Scientist: The target is a wheat NB-ARC domain-containing protein: MVVQERLTRTNTLAGYLDDFQLIGREKEKSDIAELIEEQASTQESQVIAVWGMGGLGKTTLIKDVYQRQGVSNTFGKHAFVTVLRPFKLEELLRSLVLQLVVREDALDFAGDTQKNIGLMGVADLIEVLGRRSEGKRCLIVLDDLSAMVEWDKISPSLHEIKNLVIVITTRREDIAKHCCQKPKCIRLAQRS

The starting design is a 64-residue minibinder: QSLYELFEEFEKFFFDLLDLFFEFVRNNDGRDEDDRREYRRIFELMFDIYLRVQQVFVILMRRQ

Backbone model:
Amino acid sequence: MVVQERLTRTNTLAGYLDDFQLIGREKEKSDIAELIEEQASTQESQVIAVWGMGGLGKTTLIKDVYQRQGVSNTFGKHAFVTVLRPFKLEELLRSLVLQLVVREDALDFAGDTQKNIGLMGVADLIEVLGRRSEGKRCLIVLDDLSAMVEWDKISPSLHEIKNLVIVITTRREDIAKHCCQKPKCIRLAQRS
Amino acid sequence: QSLYELFEEFEKFFFDLLDLFFEFVRNNDGRDEDDRREYRRIFELMFDIYLRVQQVFVILMRRQ
Repeated sequence: MVVQERLTRTNTLAGYLDDFQLIGREKEKSDIAELIEEQASTQESQVIAVWGMGGLGKTTLIKDVYQRQGVSNTFGKHAFVTVLRPFKLEELLRSLVLQLVVREDALDFAGDTQKNIGLMGVADLIEVLGRRSEGKRCLIVLDDLSAMVEWDKISPSLHEIKNLVIVITTRREDIAKHCCQKPKCIRLAQRS
Repeated sequence: QSLYELFEEFEKFFFDLLDLFFEFVRNNDGRDEDDRREYRRIFELMFDIYLRVQQVFVILMRRQ
């Protein structure tokens, strides 16, 4: 038993862990990925919400969708942020700048900025996000929203990004409906 | 010391390190394409470490 388990684990561990957590949800992942990609052709900011009880694999599912080649090909700028407790807007925005701006062209960012990213406050971070996202399609995944006030602080901070698709995950239906409208508010059903 | 406090210390350390790296890049004028390619590689390594450590903290915090 133990020896057989070790041989199985060492042979394809990374692949099995990903597949094991995602088995049985391929249609839901594909549907969400298609919805995200469809929003890239629309005009203004769009919000998609995926909600359901904890332990349903929401984070794993949405991370797999986020990492898909079709999604990364559609959005030249993309970021994945887990919302932590206590909530700190500045830390979230700095992570977004790192992923959406710095990662895309780190040396251009280094040469172009007068202020170190570690020293930027909220106003600086918002300005950078708006200016450096101009003319680009952006995807932001906000994982594990736990309060409406978090959304109420995050959403206005992203207004300067003109072509933005936001995907949120949350355990609470009321948070999902606060962030998005009916056809883009997706319930993740329980697995039996 | 809480896991969240350790995460904040890691974040501050990381961005302090990144700021120092960018200051080094700026002071060494990235005109040489070989140097710029190496600097990009160094940044990509730093970024991968950031994401992996962040993922570890997220996993650990959710077990609480």

Where do they meet?

Colleague: Two binder helices lie across a largely helical target surface that includes Leu98, Val102, Ala106 and Leu107. The site extends to target loops bearing Leu84, Arg85, Asp144 and Asn116. All structures and outcomes here are a model's predictions, plausible but unverified by experiment.

Scientist: Give me a call on binder Met61 to Tyr: keep, cut, or indifferent?

Colleague: Keep; predicted binding improves, making this the current lead. Methionine rests against target Leu84. Tyrosine preserves that contact, reaches Arg85 and hydrogen bonds to it, which may suit a loop with both greasy and polar parts.

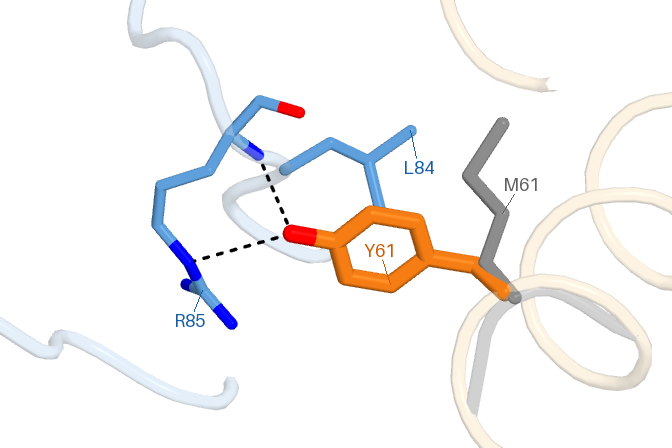
Met61 to Tyr beside target Leu84 and Arg85, with the old side chain gray, the new one orange and target residues blue. In every panel, a dashed line is a polar contact in that particular model; the discussion ignores those that don't recur across predictions.

Scientist: Is it correct that Phe43 to Tyr outperforms the current lead?

Colleague: No, it is predicted to do far worse. Phenylalanine nestles among target Leu98, Val102, Arg103 and Ala106, while tyrosine holds only Ala106. Binder Tyr50 also loses its hydrogen bond to target Ser95. The hydroxyl probably fits this mostly nonpolar patch poorly.

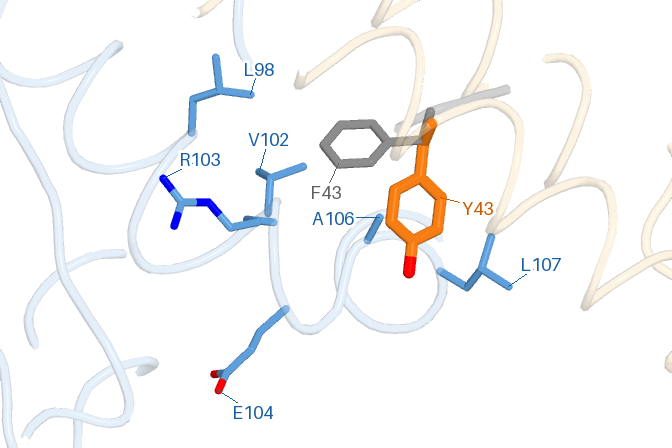
Phe43 to Tyr among target Leu98, Val102, Arg103 and Ala106.

Scientist: Would a variant combining Phe15 to Met, Leu18 to Ile and Tyr61 to Met bind better or worse?

Colleague: Far worse, by prediction. Met15 trades target Ile117 for Gly118, residue 18 remains peripheral, and Met61 gives up target Arg85. This variant alone cannot apportion the blame.

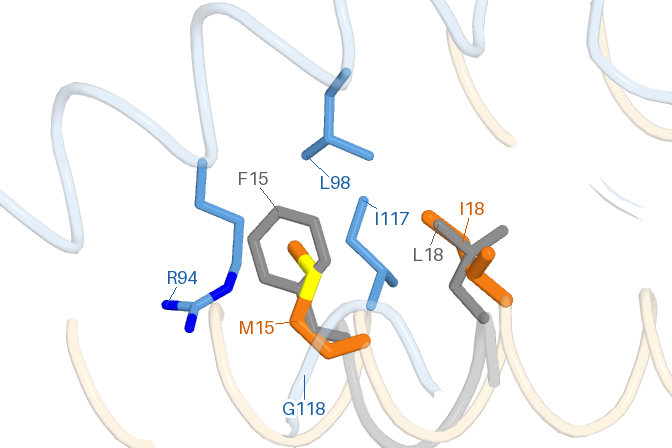
Phe15 to Met and Leu18 to Ile near target Arg94, Leu98, Ile117 and Gly118.

Scientist: Assess whether Phe15 to Tyr damages binding.

Colleague: It does; modelled binding suffers. The ring stays against target Arg94 and Ile117 and picks up Gly118, but leaves Leu98. The Tyr50 bond to target Ser95 goes too. In this setting, the extra hydroxyl may cost hydrophobic packing.

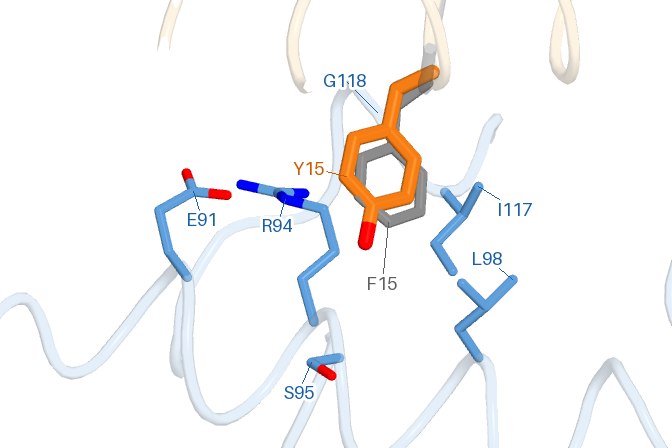
Phe15 to Tyr near target Arg94, Leu98, Ile117 and Gly118.

Scientist: What is your call on Phe47 to Leu?

Colleague: Cut; expected binding worsens. Leucine keeps target Leu98 and Arg103 but misses Gln99, which binder Leu51 now touches. Binder Asp19 and Arg26 lose hydrogen bonds to the target's 116–118 stretch. The smaller side chain probably fills the space less well.

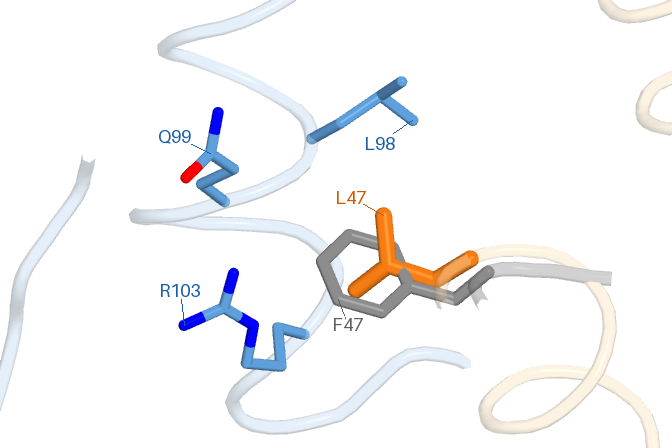
Phe47 to Leu beside target Leu98, Gln99 and Arg103.

Scientist: Does Tyr61 to Phe outperform the current lead?

Colleague: No, it underperforms in the prediction. Phenylalanine retains target Leu84 but loses both the packing and the hydrogen bond with Arg85. That suggests tyrosine's advantage depends on its hydroxyl.

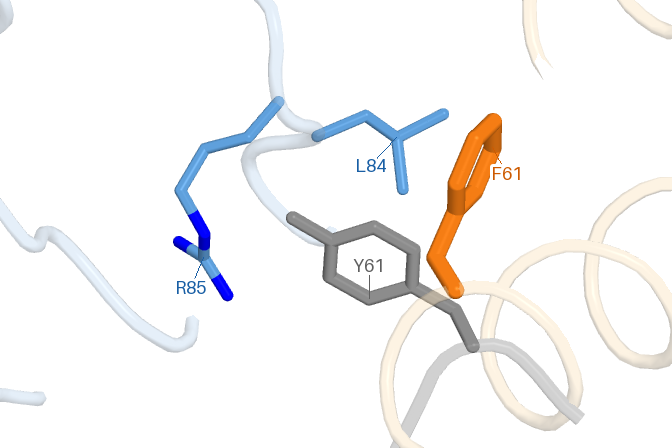
Tyr61 to Phe beside target Leu84 and Arg85.

Scientist: Would Phe22 to Gln bind better or worse?

Colleague: Far worse, as modelled. Phenylalanine spans target Val102, Ala106, Phe109 and Ala110, whereas glutamine reaches only Ala110. Binder Asp19 also loses its bonds to the target backbone. A polar amide is probably a poor cover for this hydrophobic surface.

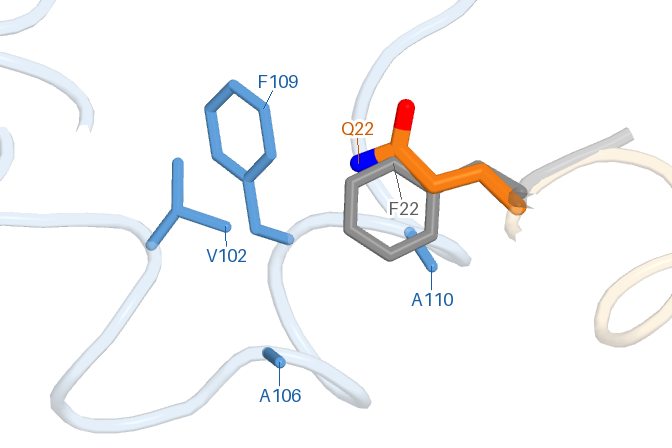
Phe22 to Gln facing target Val102, Ala106, Phe109 and Ala110.

Scientist: Does Arg62 to Gln damage binding?

Colleague: It doesn't; predicted binding is stable, and the current lead stays. Glutamine gives up salt bridges to target Asp143 and Asp144, but still hydrogen bonds to Thr59 and now touches Leu56. Those bridges may add little net benefit, since pairing charges costs them contact with water.

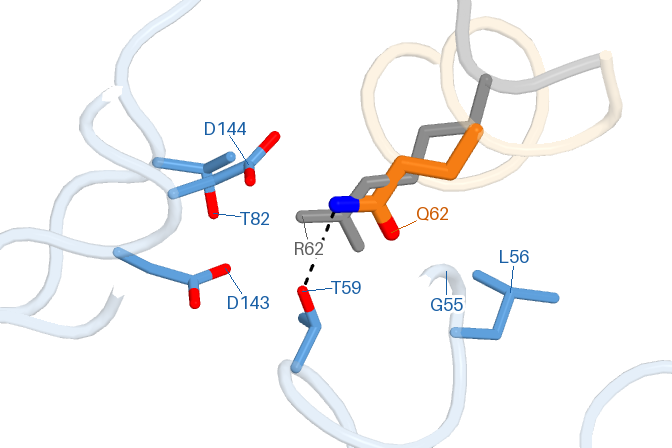
Arg62 to Gln near target Leu56, Thr59, Asp143 and Asp144.

Scientist: Keep or cut Phe43 to Trp?

Colleague: Indifferent; computed binding is flat, so Phe43 stays. Tryptophan keeps all four target neighbours and adds a hydrogen bond to the Arg103 backbone, while binder Asp19 and Arg26 lose bonds elsewhere. There seems to be room for a larger ring, so bulk hardly explains the tyrosine result.

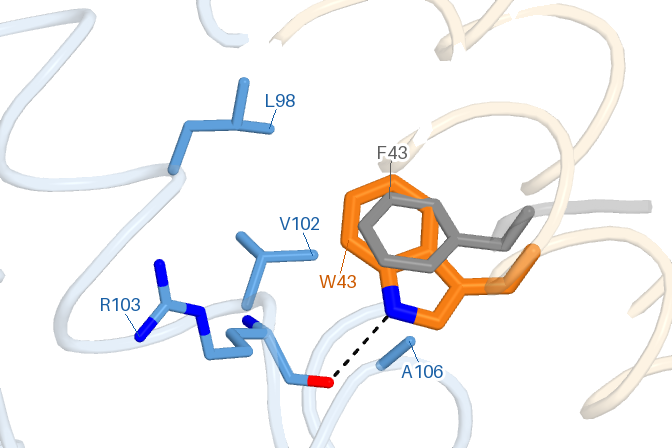
Phe43 to Trp among target Leu98, Val102, Arg103 and Ala106.

Scientist: Is it correct that Tyr4 to Glu beats the current lead?

Colleague: Yes, it is predicted to, and it becomes the current lead, with Tyr61 retained. Tyrosine lies against target Arg85, Pro86 and Lys88. Glutamate touches only Pro86, while binder Phe57 gains target Leu84. A negative charge may suit this basic loop, though no new salt bridge appears.

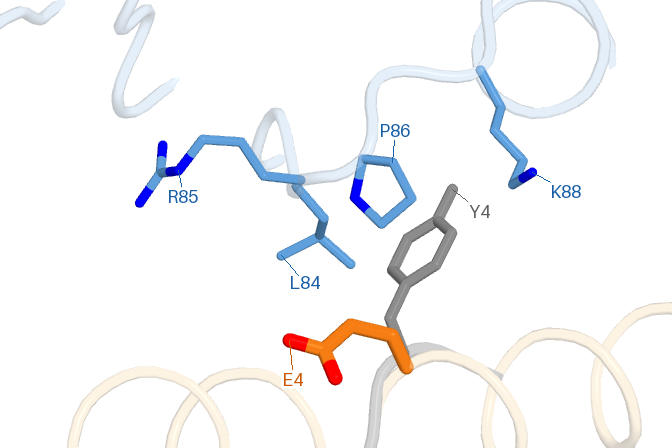
Tyr4 to Glu beside target Arg85, Pro86 and Lys88.

Scientist: With Glu4 in place, would Phe47 to Leu bind better or worse?

Colleague: Far worse, by prediction. Leucine again misses target Gln99, and binder Phe22 slips off target Ala106. Both backgrounds suggest that the full ring helps seat the surrounding interface.

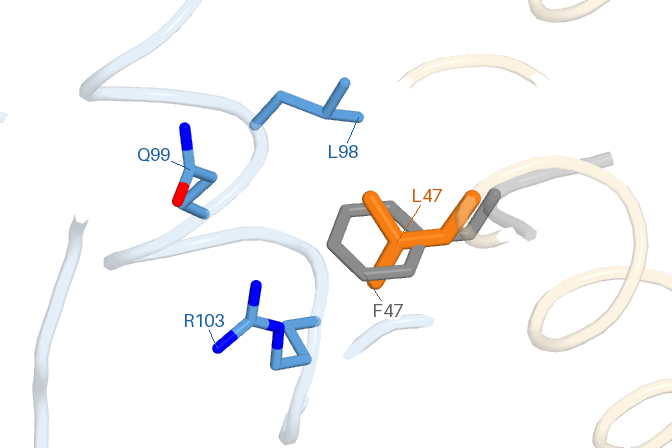
Phe47 to Leu near target Leu98, Gln99 and Arg103.

Scientist: Assess whether Phe43 to Tyr damages binding in this background.

Colleague: It does; modelled binding suffers greatly. This time tyrosine keeps all four target neighbours and even bonds to the Arg103 backbone, so its own contacts don't explain the drop. Binder Phe15 loses target Leu98, and Tyr50 again loses Ser95, hinting that accommodating the hydroxyl disturbs nearby residues.

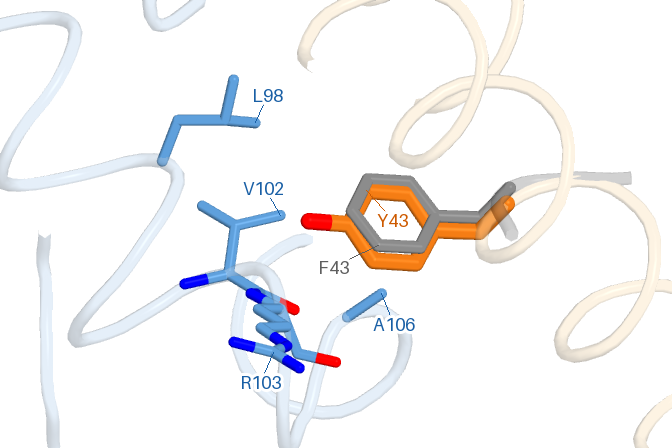
Phe43 to Tyr against target Leu98, Val102, Arg103 and Ala106.

Scientist: Your call on Phe15 to Met by itself?

Colleague: Cut; predicted binding worsens sharply. Methionine keeps target Arg94 and Leu98 but swaps Ile117 for Gly118, and binder Phe14 loses Leu98. A flexible chain probably braces this spot less well than a flat ring. It could account for much of the earlier triple change's decline.

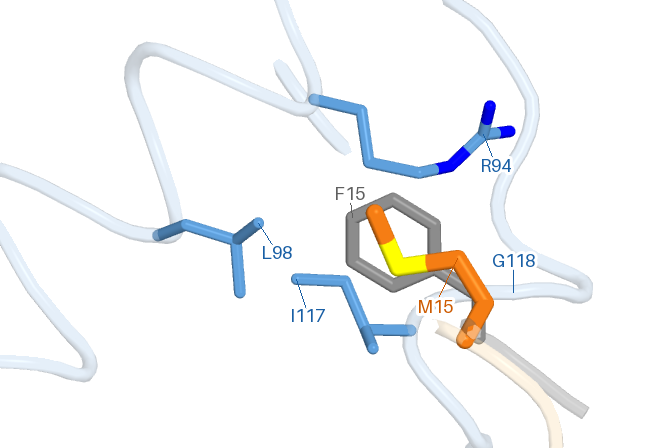
Phe15 to Met near target Arg94, Leu98, Ile117 and Gly118.

Scientist: Does Phe22 to Ile outperform the current lead?

Colleague: No, it is expected to underperform. Isoleucine holds target Phe109 and Ala110 but not Val102 or Ala106, and binder Val25 leaves target Leu107. Being hydrophobic is apparently not enough without the ring's reach.

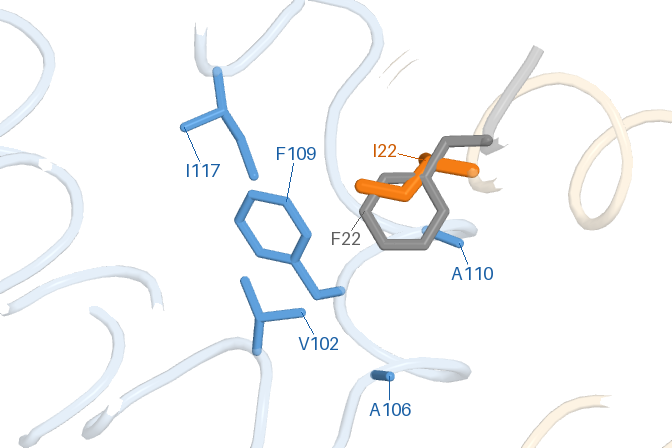
Phe22 to Ile facing target Val102, Ala106, Phe109 and Ala110.

Scientist: Would Glu11 to Met bind better or worse?

Colleague: Far worse, in the model. It removes a negative charge close to target Glu91, but methionine finds no lasting partner. Binder Glu8, Phe57 and Tyr61 lose contacts with target Lys88, Leu84 and Arg85, respectively. The local contacts don't explain so large a drop.

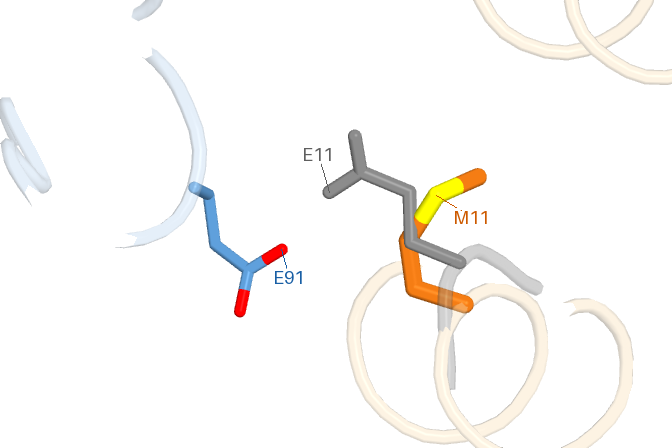
Glu11 to Met near target Glu91.

Scientist: Does Tyr39 to Phe damage binding?

Colleague: It doesn't; computed binding holds steady, and Tyr39 stays. Either ring leans on target Leu107, so the hydroxyl looks dispensable. Binder Tyr61 loses its bond to target Arg85, a caution against crediting that bond too much.

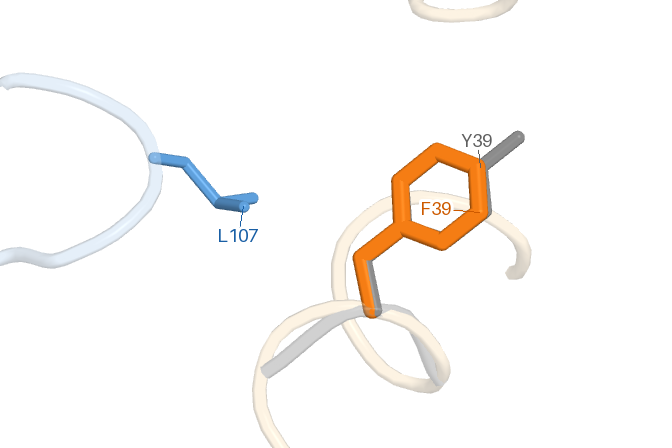
Tyr39 to Phe beside target Leu107.

Scientist: Keep or cut Glu8 to Leu, Arg40 to Lys and Phe43 to Leu together?

Colleague: Cut; predicted binding falls steeply. Leu8 forfeits the salt bridge to target Lys88, Lys40 only grazes target Leu107, and Leu43 retains just Ala106 of its four target neighbours. Each loss could matter, and none is isolated.

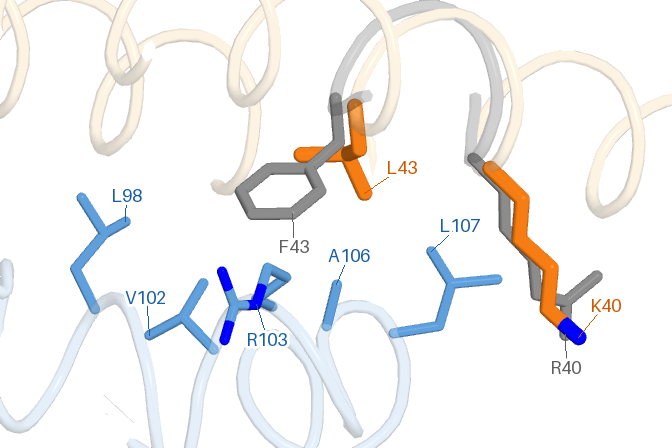
Phe43 to Leu and Arg40 to Lys near target Leu98, Val102, Arg103, Ala106 and Leu107.

Scientist: Is it correct that Phe15 to Tyr, Gln54 to Arg and Val58 to Ala together outperform the current lead?

Colleague: Yes, by prediction, and all three carry forward. Gln54 hardly meets the target, but arginine bonds to the Thr82 backbone, lies against Leu84 and forms a salt bridge with Glu91. Ala58 still touches target Thr82. Tyr15 leaves target Leu98 but bonds to the Arg94 backbone, and binder Glu11 gains a salt bridge to Arg94. Since Tyr15 alone fared worse in an earlier background, Arg54 is a tempting explanation, but the credit belongs to the combination.

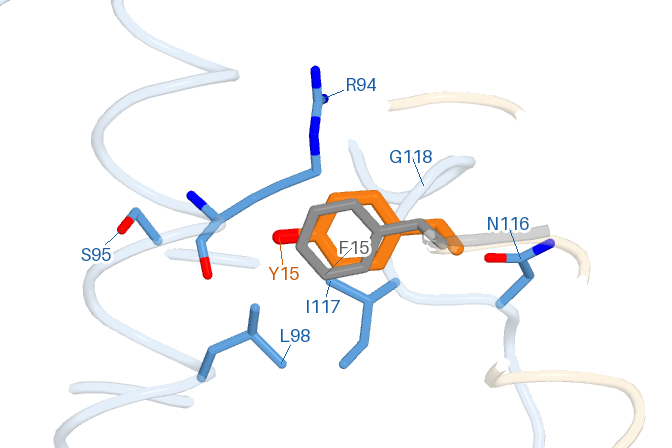
Phe15 to Tyr near target Arg94, Leu98, Ile117 and Gly118.

Scientist: Which design is best overall?

Colleague: That one. It carries Glu4, Tyr15, Arg54, Ala58 and Tyr61, and is predicted to bind far better than the start, with a confidently modelled interface.

Its sequence is: QSLEELFEEFEKFFYDLLDLFFEFVRNNDGRDEDDRREYRRIFELMFDIYLRVRQVFAILYRRQ

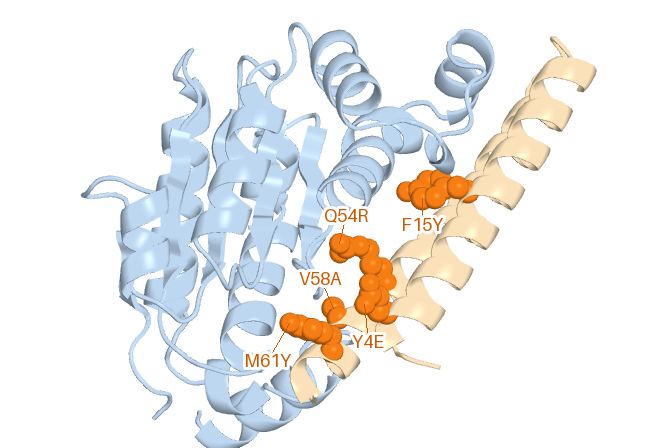
The final complex, with the target pale blue, the binder pale orange and side chains that differ from the start as orange spheres.

Scientist: So what does this target want from a binder?

Colleague: The predictions favor aromatic rings over the target's hydrophobic stretch from Leu98 to Ala110: phenylalanine at binder positions 22 and 47, and phenylalanine or tryptophan at 43. Position 15 also favors a ring, with tyrosine coming out ahead only alongside Arg54 and Ala58.

Around that core, they favor Glu4 and Tyr61 by the target's basic loop, keeping Glu11, and, within that combination, Arg54 reaching target Glu91. Position 39 tolerates phenylalanine and 62 tolerates glutamine. They disfavor smaller side chains at 15, 22 and 47, tyrosine at 43, methionine at 11, and dropping the hydroxyl at 61.